# Design review: a nanobody against a nickel superoxide dismutase maturation protease

The starting design is a 113-residue nanobody that sits across strands and neighbouring loops of the nickel-type superoxide dismutase maturation protease from an Acidobacteriota bacterium. All structures and binding outcomes here come from computation rather than measurement.

Target sequence: MLIGLGLFRRVRVSGHSMSPLLNDGDEVLVNMKAYVKSAPQMGDLVLSRHPLKRDLHIIKKVERMEPDGRLHLHGINHLESTDSRSFGAVGVRSILGKVVSIVATKTS

Starting nanobody: QVQLVESGGGLVQPGRSLRLSCAASGYISKNNIMAWYRQAPGKQRELVASIGAGNRIYYADSVKGRFTISRDNGKNTVYLQMNSLKPEDTAVYYCNVIFGNYWGQGTQVTVSS

Modelled complex:
């Protein structure tokens, strides 16, 4: 992990949209440079800006990609996720990085 | 980069057991999550069980108490022990590694008289 270069960011999961795979209070590692030279792929777990709330960051899965390059982001937990089923596809520039591991879990 | 191969599927009578295996071609970190999904004809793929960071295990309600997920010491193989099988468990079962989004090709499980 290249902490001194700012390549990775430790991010806390909030809410239940990615349950049961990522639970509220889990901490994940995000590769902030994953998409500088590569496009997001279907199935990637991503950190993204919320399309309607500038200061809110969300963690979702890339469910599918439009021909124009926009992405449908979905939570794993259909009942608890507000995502592209509500706010539509997002532009690739909203994607901040790729979630690459869990680094801490909250005790259940 | 990581290849996943499922095995252990087959045709069995209700009430019997099967053990699925998923072998990974490379190292899978304990900080990753390994999962079993299934997809029946005409239905969406659903999460069945997962094992991952912090030894956290999840089971779907439909299989809890009947299925057991486990992982070997080397972390390269995950298993799904399926007891008391029902016709409703009929599906293609897929192994998945969450971080990296690796999928196997699936193994058919058919539970029928």
């Amino acid at each position: 992990m290249l902490i001194g270069l700012g390549l990775f960011r430790r991010v806390r999961v909030s809410g239940h949209s990615m349950s049961p795979l990522l639970n509220d209070g889990d901490e994940v590692l995000v590769n902030m440079k994953a998409y500088v030279k590569s496009a997001p792929q279907m199935g990637d777990l991503v950190l993204s800006r919320h399309p309607l709330k500038r200061d809110l960051h969300i963690i979702k899965k890339v469910e599918r990609m439009e021909p124009d390059g926009r992405l449908h982001l979905h939570g794993i937990n259909h009942l608890e996720s507000t995502d592209s089923r509500s706010f539509g596809a997002v532009g690739v520039r909203s994607i901040l990085g790729k979630v690459v591991s869990i680094v801490a879990t909250k005790t259940s | 980069q990581v290849q996943l191969v499922e095995s252990g599927g087959g045709l069995v009578q209700p009430g019997r057991s099967l053990r699925l295996s998923c072998a990974a071609s490379g190292y899978i970190s304990k900080n990753n999550i390994m999962a079993w999904y299934r997809q029946a004809p005409g239905k969406q793929r659903e999460l069945v069980a997962s094992i991952g960071a912090g030894n956290r295990i999840y089971y779907a309600d439909s299989v809890k108490g009947r299925f057991t997920i486990s992982r070997d010491n080397g972390k390269n193989t995950v298993y799904l022990q399926m007891n008391s099988l029902k016709p409703e468990d009929t599906a293609v079962y897929y192994c998945n590694v969450i971080f990296g989004n690796y999928w196997g090709q699936g193994t058919q499980v058919t539970v029928s008289s």

Numbering is sequential along each chain, not by an antibody scheme. In CDR1, the binder's Asn31 makes a backbone-to-backbone hydrogen bond with target Ile102, and its Ile33 lies against target Leu21 and Ile102. Framework Leu47 touches target Pro20 and Leu21. In CDR2, Ala53 meets target Ile102, Tyr58 rests on target Pro20, and Arg56 reaches target Leu21, Asn23 and Asp26. In CDR3, Ile98 touches target Leu21 and Leu45, Phe99 covers target Leu45 and Val99 through Ile102, and Asn101 meets target Met42 and Gly43.

Each round makes substitutions in the baseline, the best design so far, and is compared with it.

## Round 1: A53L and N101W

The A53L and N101W variant may well bind far less tightly than the baseline. No reliable pose emerges. Ala53 offers only a methyl group to target Ile102, while Asn101 hydrogen-bonds to the backbone of target Met42, beside Gly43. Both replacements are larger, so crowding is plausible at either site.

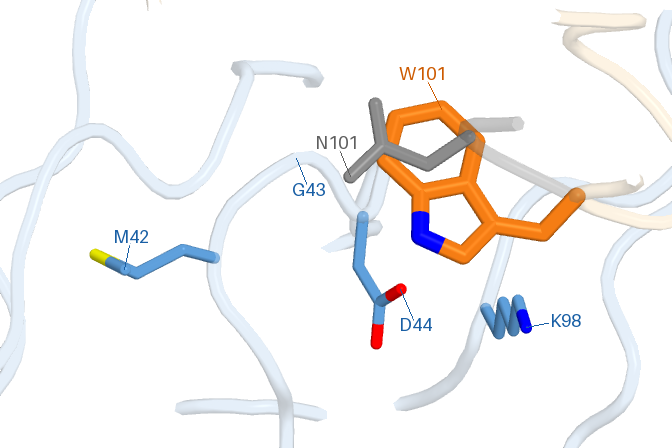
N101W beside target Met42, Gly43, Asp44 and Lys98, with the old side chain gray, the new one orange and target residues blue. Throughout, dashed lines are the polar contacts of just the one model drawn; the text counts only contacts that most of the models share.

## Round 2: R56N and I98A

The R56N and I98A variant probably binds much worse. Its position on the target is uncertain. In the baseline, Arg56 forms a salt bridge with target Asp26 and a hydrogen bond to the Leu21 backbone, and asparagine lacks its charge and reach. Alanine at 98 also removes most of the side chain facing target Leu21 and Leu45. Either loss could matter.

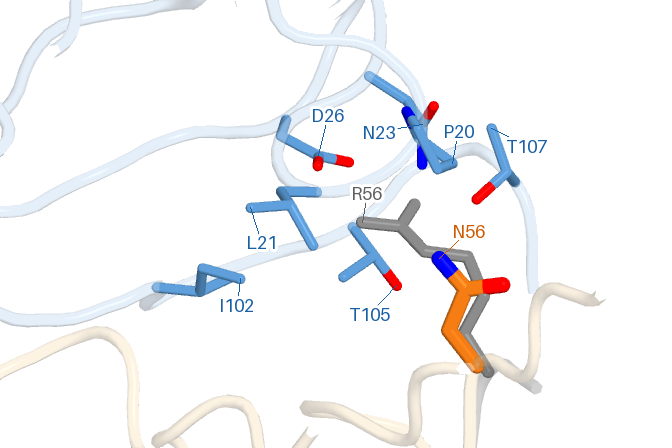
R56N near target Leu21, Asn23 and Asp26.

## Round 3: Y58E

With Y58E, predicted binding suffers badly. The model cannot place this variant with confidence. Tyr58 lies on target Pro20, and aromatic rings are good partners for proline. Glutamate probably fails here because it trades that flat face for a charge that is costly to bury.

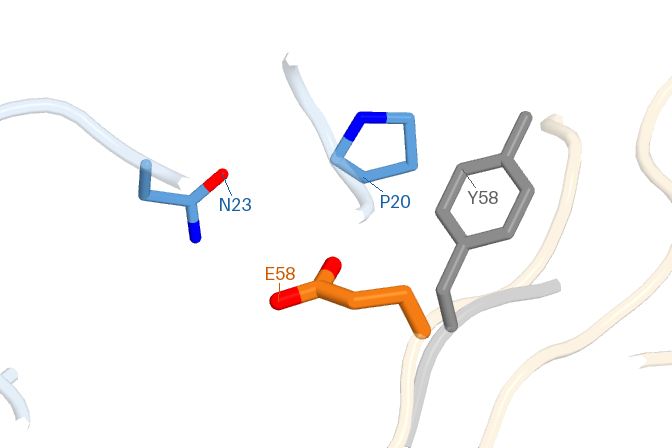
Y58E near target Pro20 and Asn23.

## Round 4: I33T and I98V

Judged against the baseline, the I33T and I98V variant has a looser predicted hold. Thr33 only grazes target Leu21 and leaves Ile102, while Val98 keeps target Leu21 but loses Leu45. Binder residues 31 and 53 also release target Ile102, and Arg56 loses its bond to the Leu21 backbone.

New contacts with target Thr105, Leu22 and Asp44 do not compensate. Shrinking two side chains around Leu21 may leave this nonpolar patch underfilled.

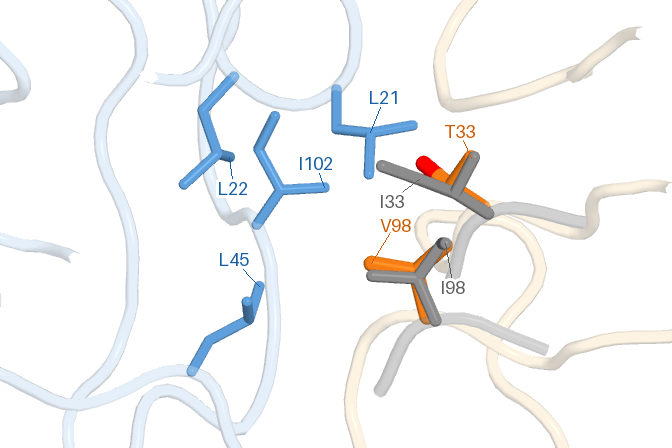
I33T and I98V among target Leu21, Leu22, Leu45 and Ile102.

## Round 5: A53P and I98V

Where A53P and I98V are made, predicted affinity climbs. Pro53 touches target Ile102 as alanine did, and Val98 touches target Leu21 but not Leu45, so the contacts do not explain the gain. Proline may stiffen CDR2 in a useful shape, though neither substitution is isolated. Valine's presence here makes I33T the likelier problem in round 4. Both substitutions enter the baseline.

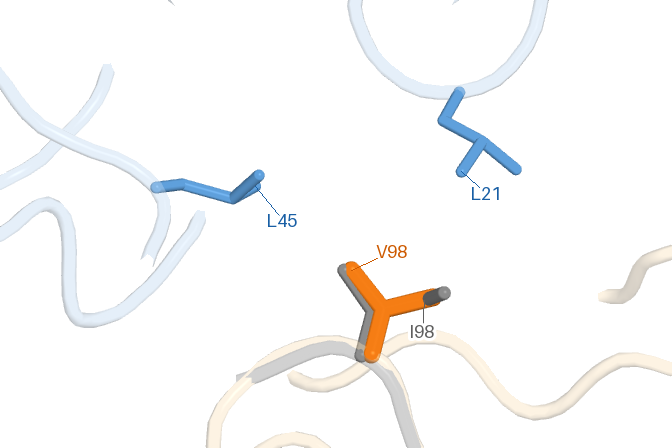
I98V beside target Leu21 and Leu45.

## Round 6: R56L and N101G

All told, the R56L and N101G variant is predicted to bind far more weakly. It has no dependable pose. Leucine cannot reproduce arginine's salt bridge to target Asp26 or its bond to the Leu21 backbone, and glycine removes the side chain beside target Met42 and Gly43. Two polar attachments are altered at once, so their shares are unknown.

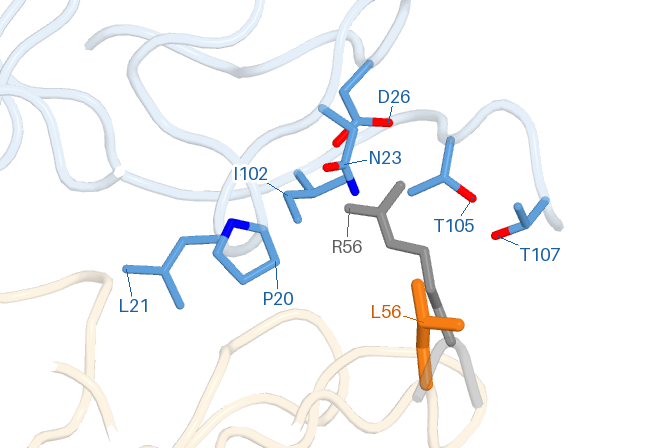
R56L near target Leu21, Asn23 and Asp26.

## Round 7: I33Y

Taken alone, I33Y may well make binding much less tight. Tyr33 still lies against target Leu21 and adds a hydrogen bond to its backbone, while binder Asn101 gains one to target Asp44. However, binder residues 31, 33 and 53 all lose target Ile102. The large ring seems to hold the binder away from that strand, at a cost the new bonds do not repay.

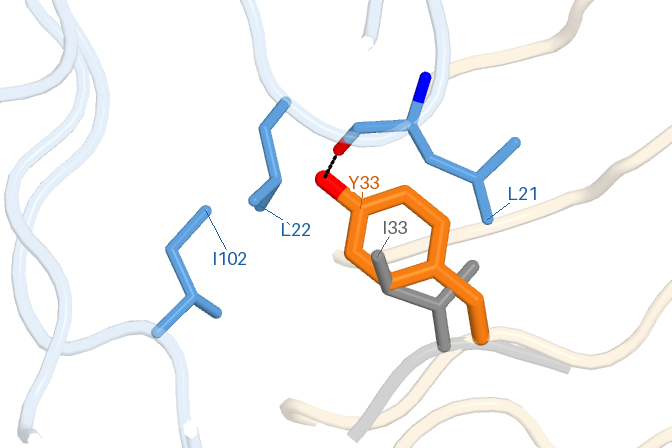
I33Y among target Leu21, Leu22 and Ile102.

## Round 8: R56I and Y58M

The R56I and Y58M variant probably binds far worse. No convincing complex is modelled. Isoleucine offers no charge to target Asp26, and methionine puts a flexible chain where a ring covered target Pro20. Nonpolar character alone appears insufficient for this pair of positions.

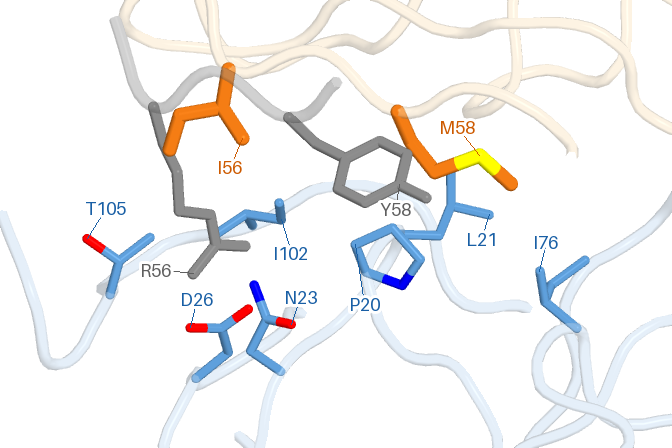
R56I and Y58M near target Pro20, Leu21, Asn23 and Asp26.

## Round 9: I33F and R56N

With I33F and R56N, computed binding suffers severely. The binder shifts: Phe33 now meets target Pro20, Leu21 and Ile76, while Asn56 merely brushes Pro20, without the salt bridge to Asp26. Binder Tyr37, Arg45 and Tyr58 find target Lys61, Met42 and His78, respectively.

Meanwhile, binder Leu47 leaves target Pro20, and binder residues 31, 33 and 53 leave target Ile102. That last loss echoes I33Y and suggests a ring is too bulky at 33, although R56N may also drive the shift.

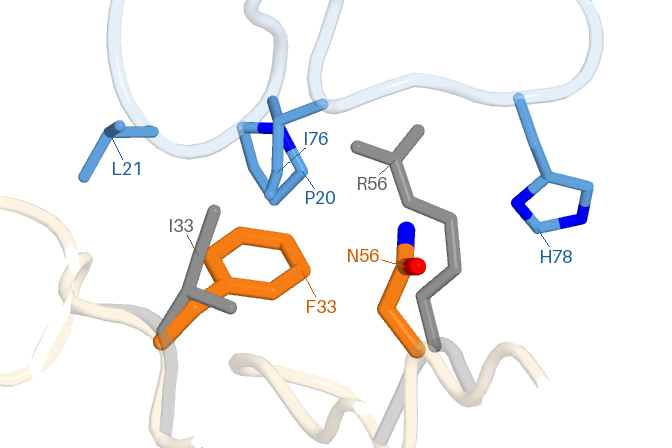
I33F and R56N near target Pro20, Leu21, Ile76 and His78, with the baseline laid onto the variant's pose.

## Round 10: P53W and N101L

Against the baseline, the predicted hold of the P53W and N101L variant is far looser. Its placement is unresolved. Tryptophan may overfill the space proline occupies beside target Ile102. Leucine is close to asparagine in size, but its side chain cannot hydrogen-bond to the backbone of target Met42. Either could be responsible.

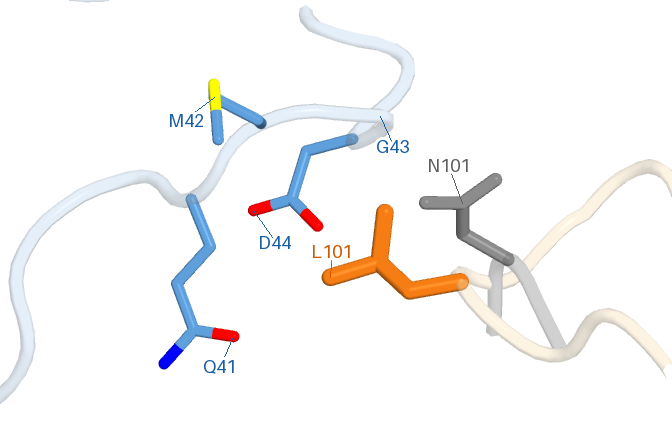
N101L near target Gln41, Met42, Gly43 and Asp44, with the variant laid onto the baseline's pose.

## Round 11: Y58H

Where Y58H is made, predicted affinity is roughly preserved. Histidine rests on target Pro20 just as tyrosine does, suggesting that a flat ring matters more than the tyrosine hydroxyl. With no clear gain, the baseline keeps Tyr58.

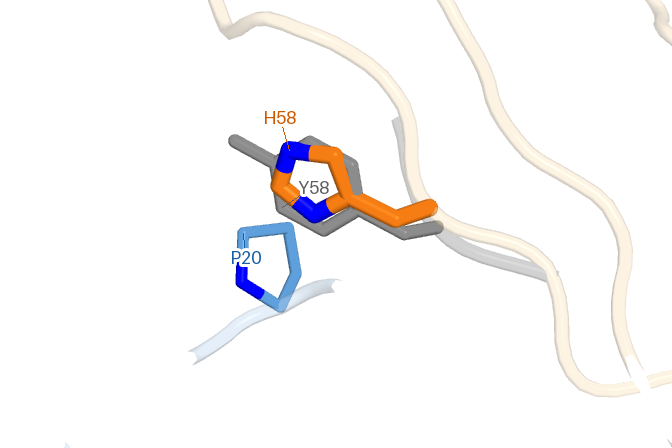
Y58H beside target Pro20.

## Round 12: Y58N

All told, the Y58N variant is expected to bind more weakly. Asn58 keeps contact with target Pro20 and even hydrogen-bonds to its backbone. A small amide presumably covers the proline less well than a ring, and the added bond must compete with water. Tyr58 stays.

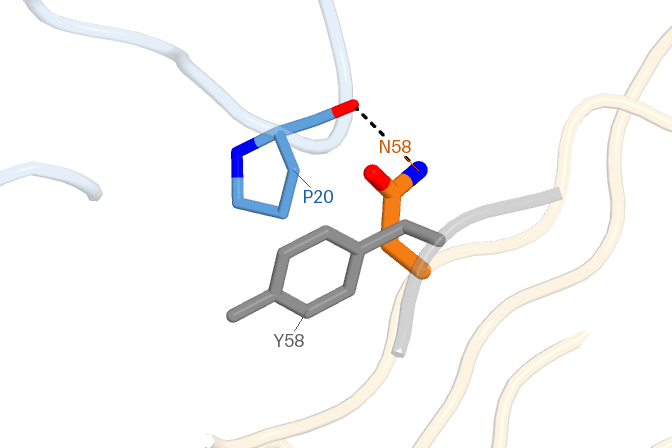
Y58N beside target Pro20.

## Round 13: N31G

On its own, N31G may well tighten binding. The hydrogen bond to target Ile102 runs between backbones, so it survives removal of the side chain. The contacts show no reason for the gain, but glycine's freedom may let CDR1 meet the strand with less strain. Gly31 joins the baseline.

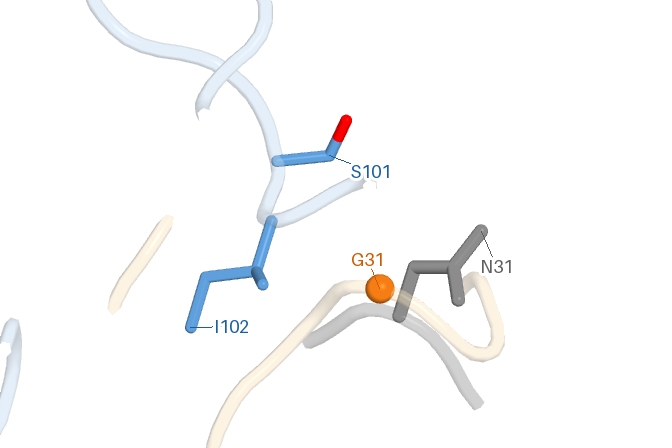
N31G beside target Ser101 and Ile102.

## Round 14: Y58W and F99D

The Y58W and F99D variant probably binds much worse. The model settles on no trustworthy pose. Tryptophan keeps a ring available for target Pro20, whereas aspartate replaces the phenylalanine spread over target Leu45, Val99, Val100, Ser101 and Ile102. A short, charged group on that largely nonpolar surface is the likelier cause, though it is not tested alone.

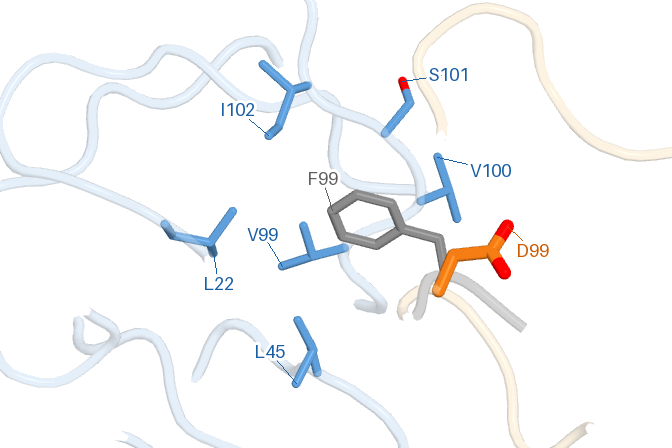
F99D near target Leu45 and Val99 through Ile102, with the variant laid onto the baseline's pose.

## Round 15: N32D and Y58W

With N32D and Y58W, predicted binding improves. Trp58 lies on target Pro20 and offers a broader ring than tyrosine. Residue 32 has no steady target contact before or after, so any effect there is probably indirect. Elsewhere, binder Phe99 gains target Leu22, and binder Asn101 adds a hydrogen bond to target Asp44.

Neither substitution can take sole credit, but tolerance of tryptophan here strengthens the suspicion of F99D in round 14. Both are carried forward.

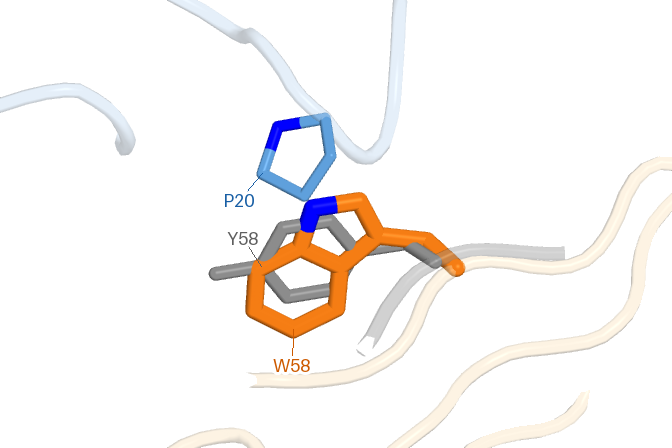
Y58W beside target Pro20.

## Round 16: G31H and W58Y

Judged against the baseline, the G31H and W58Y variant has a looser computed hold. His31 keeps the backbone bond to target Ile102, and Tyr58 still rests on target Pro20, so the contacts leave the decline unexplained. Less freedom at 31, a smaller ring at 58, or both could account for it. Gly31 and Trp58 remain.

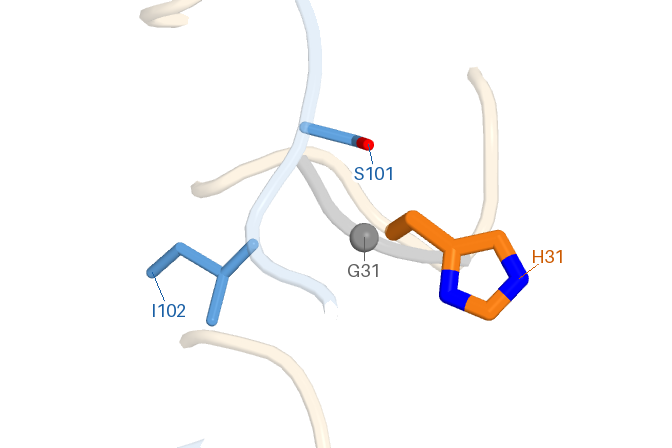
G31H beside target Ser101 and Ile102.

## Round 17: S50I and R56I

Where S50I and R56I are made, predicted affinity drops sharply. No well-defined pose is found. Ser50 only skims target Leu21, and a branched isoleucine could crowd that spot. Isoleucine at 56 again removes the groups that bond to target Asp26 and the Leu21 backbone. Neither substitution is kept.

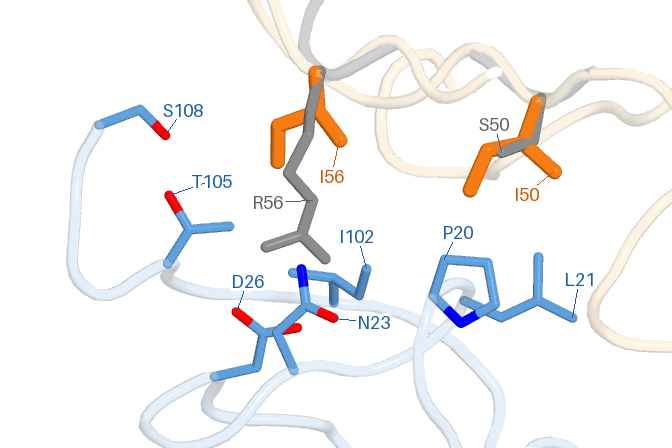
S50I and R56I near target Pro20, Leu21, Asp26 and Ile102, with the variant laid onto the baseline's pose.

## The resulting design

The best design is the round 15 variant, carrying N31G, N32D, A53P, Y58W and I98V. It is predicted to bind far better than the start, with a confidently modelled interface in which Val98 touches both target Leu21 and Leu45.

Final nanobody: QVQLVESGGGLVQPGRSLRLSCAASGYISKGDIMAWYRQAPGKQRELVASIGPGNRIWYADSVKGRFTISRDNGKNTVYLQMNSLKPEDTAVYYCNVVFGNYWGQGTQVTVSS

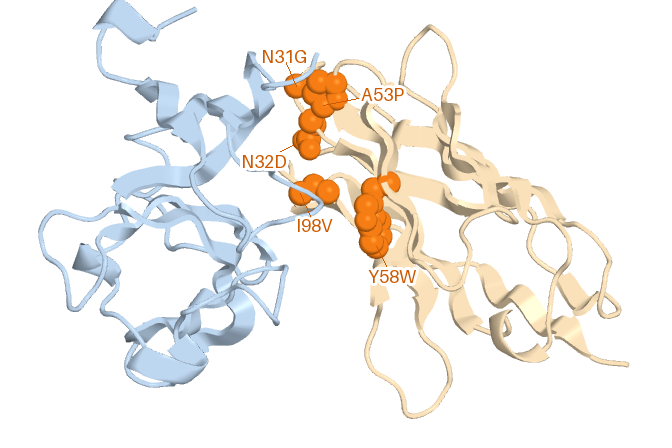
The whole final complex, with the target pale blue, the binder pale orange and side chains that differ from the start as orange spheres.

## What this target wants

The predictions favor closely fitted nonpolar cover for target Leu21, Leu45 and Ile102. On the binder, that means isoleucine at 33, where a ring does poorly and threonine is suspect, supported by Leu47, compact Pro53, Val98 and the broad face of Phe99. Target Pro20 appears to want a ring at binder position 58: histidine matches tyrosine, and tryptophan features in the best design. Glycine is favored at 31, where the backbone makes the bond to target Ile102.

Around this core, the predictions favor keeping Arg56 for target Asp26 and the Leu21 backbone, and Asn101 for target Asp44 and the Met42 backbone. Every variant replacing either fares far worse, though always with a second substitution present. The predictions also argue against acidic side chains at 58 and probably 99, against bulk at 53 (likewise tested only in pairs), and against extra hydrogen bonds bought at the expense of ring cover on target Pro20 or contact with target Ile102.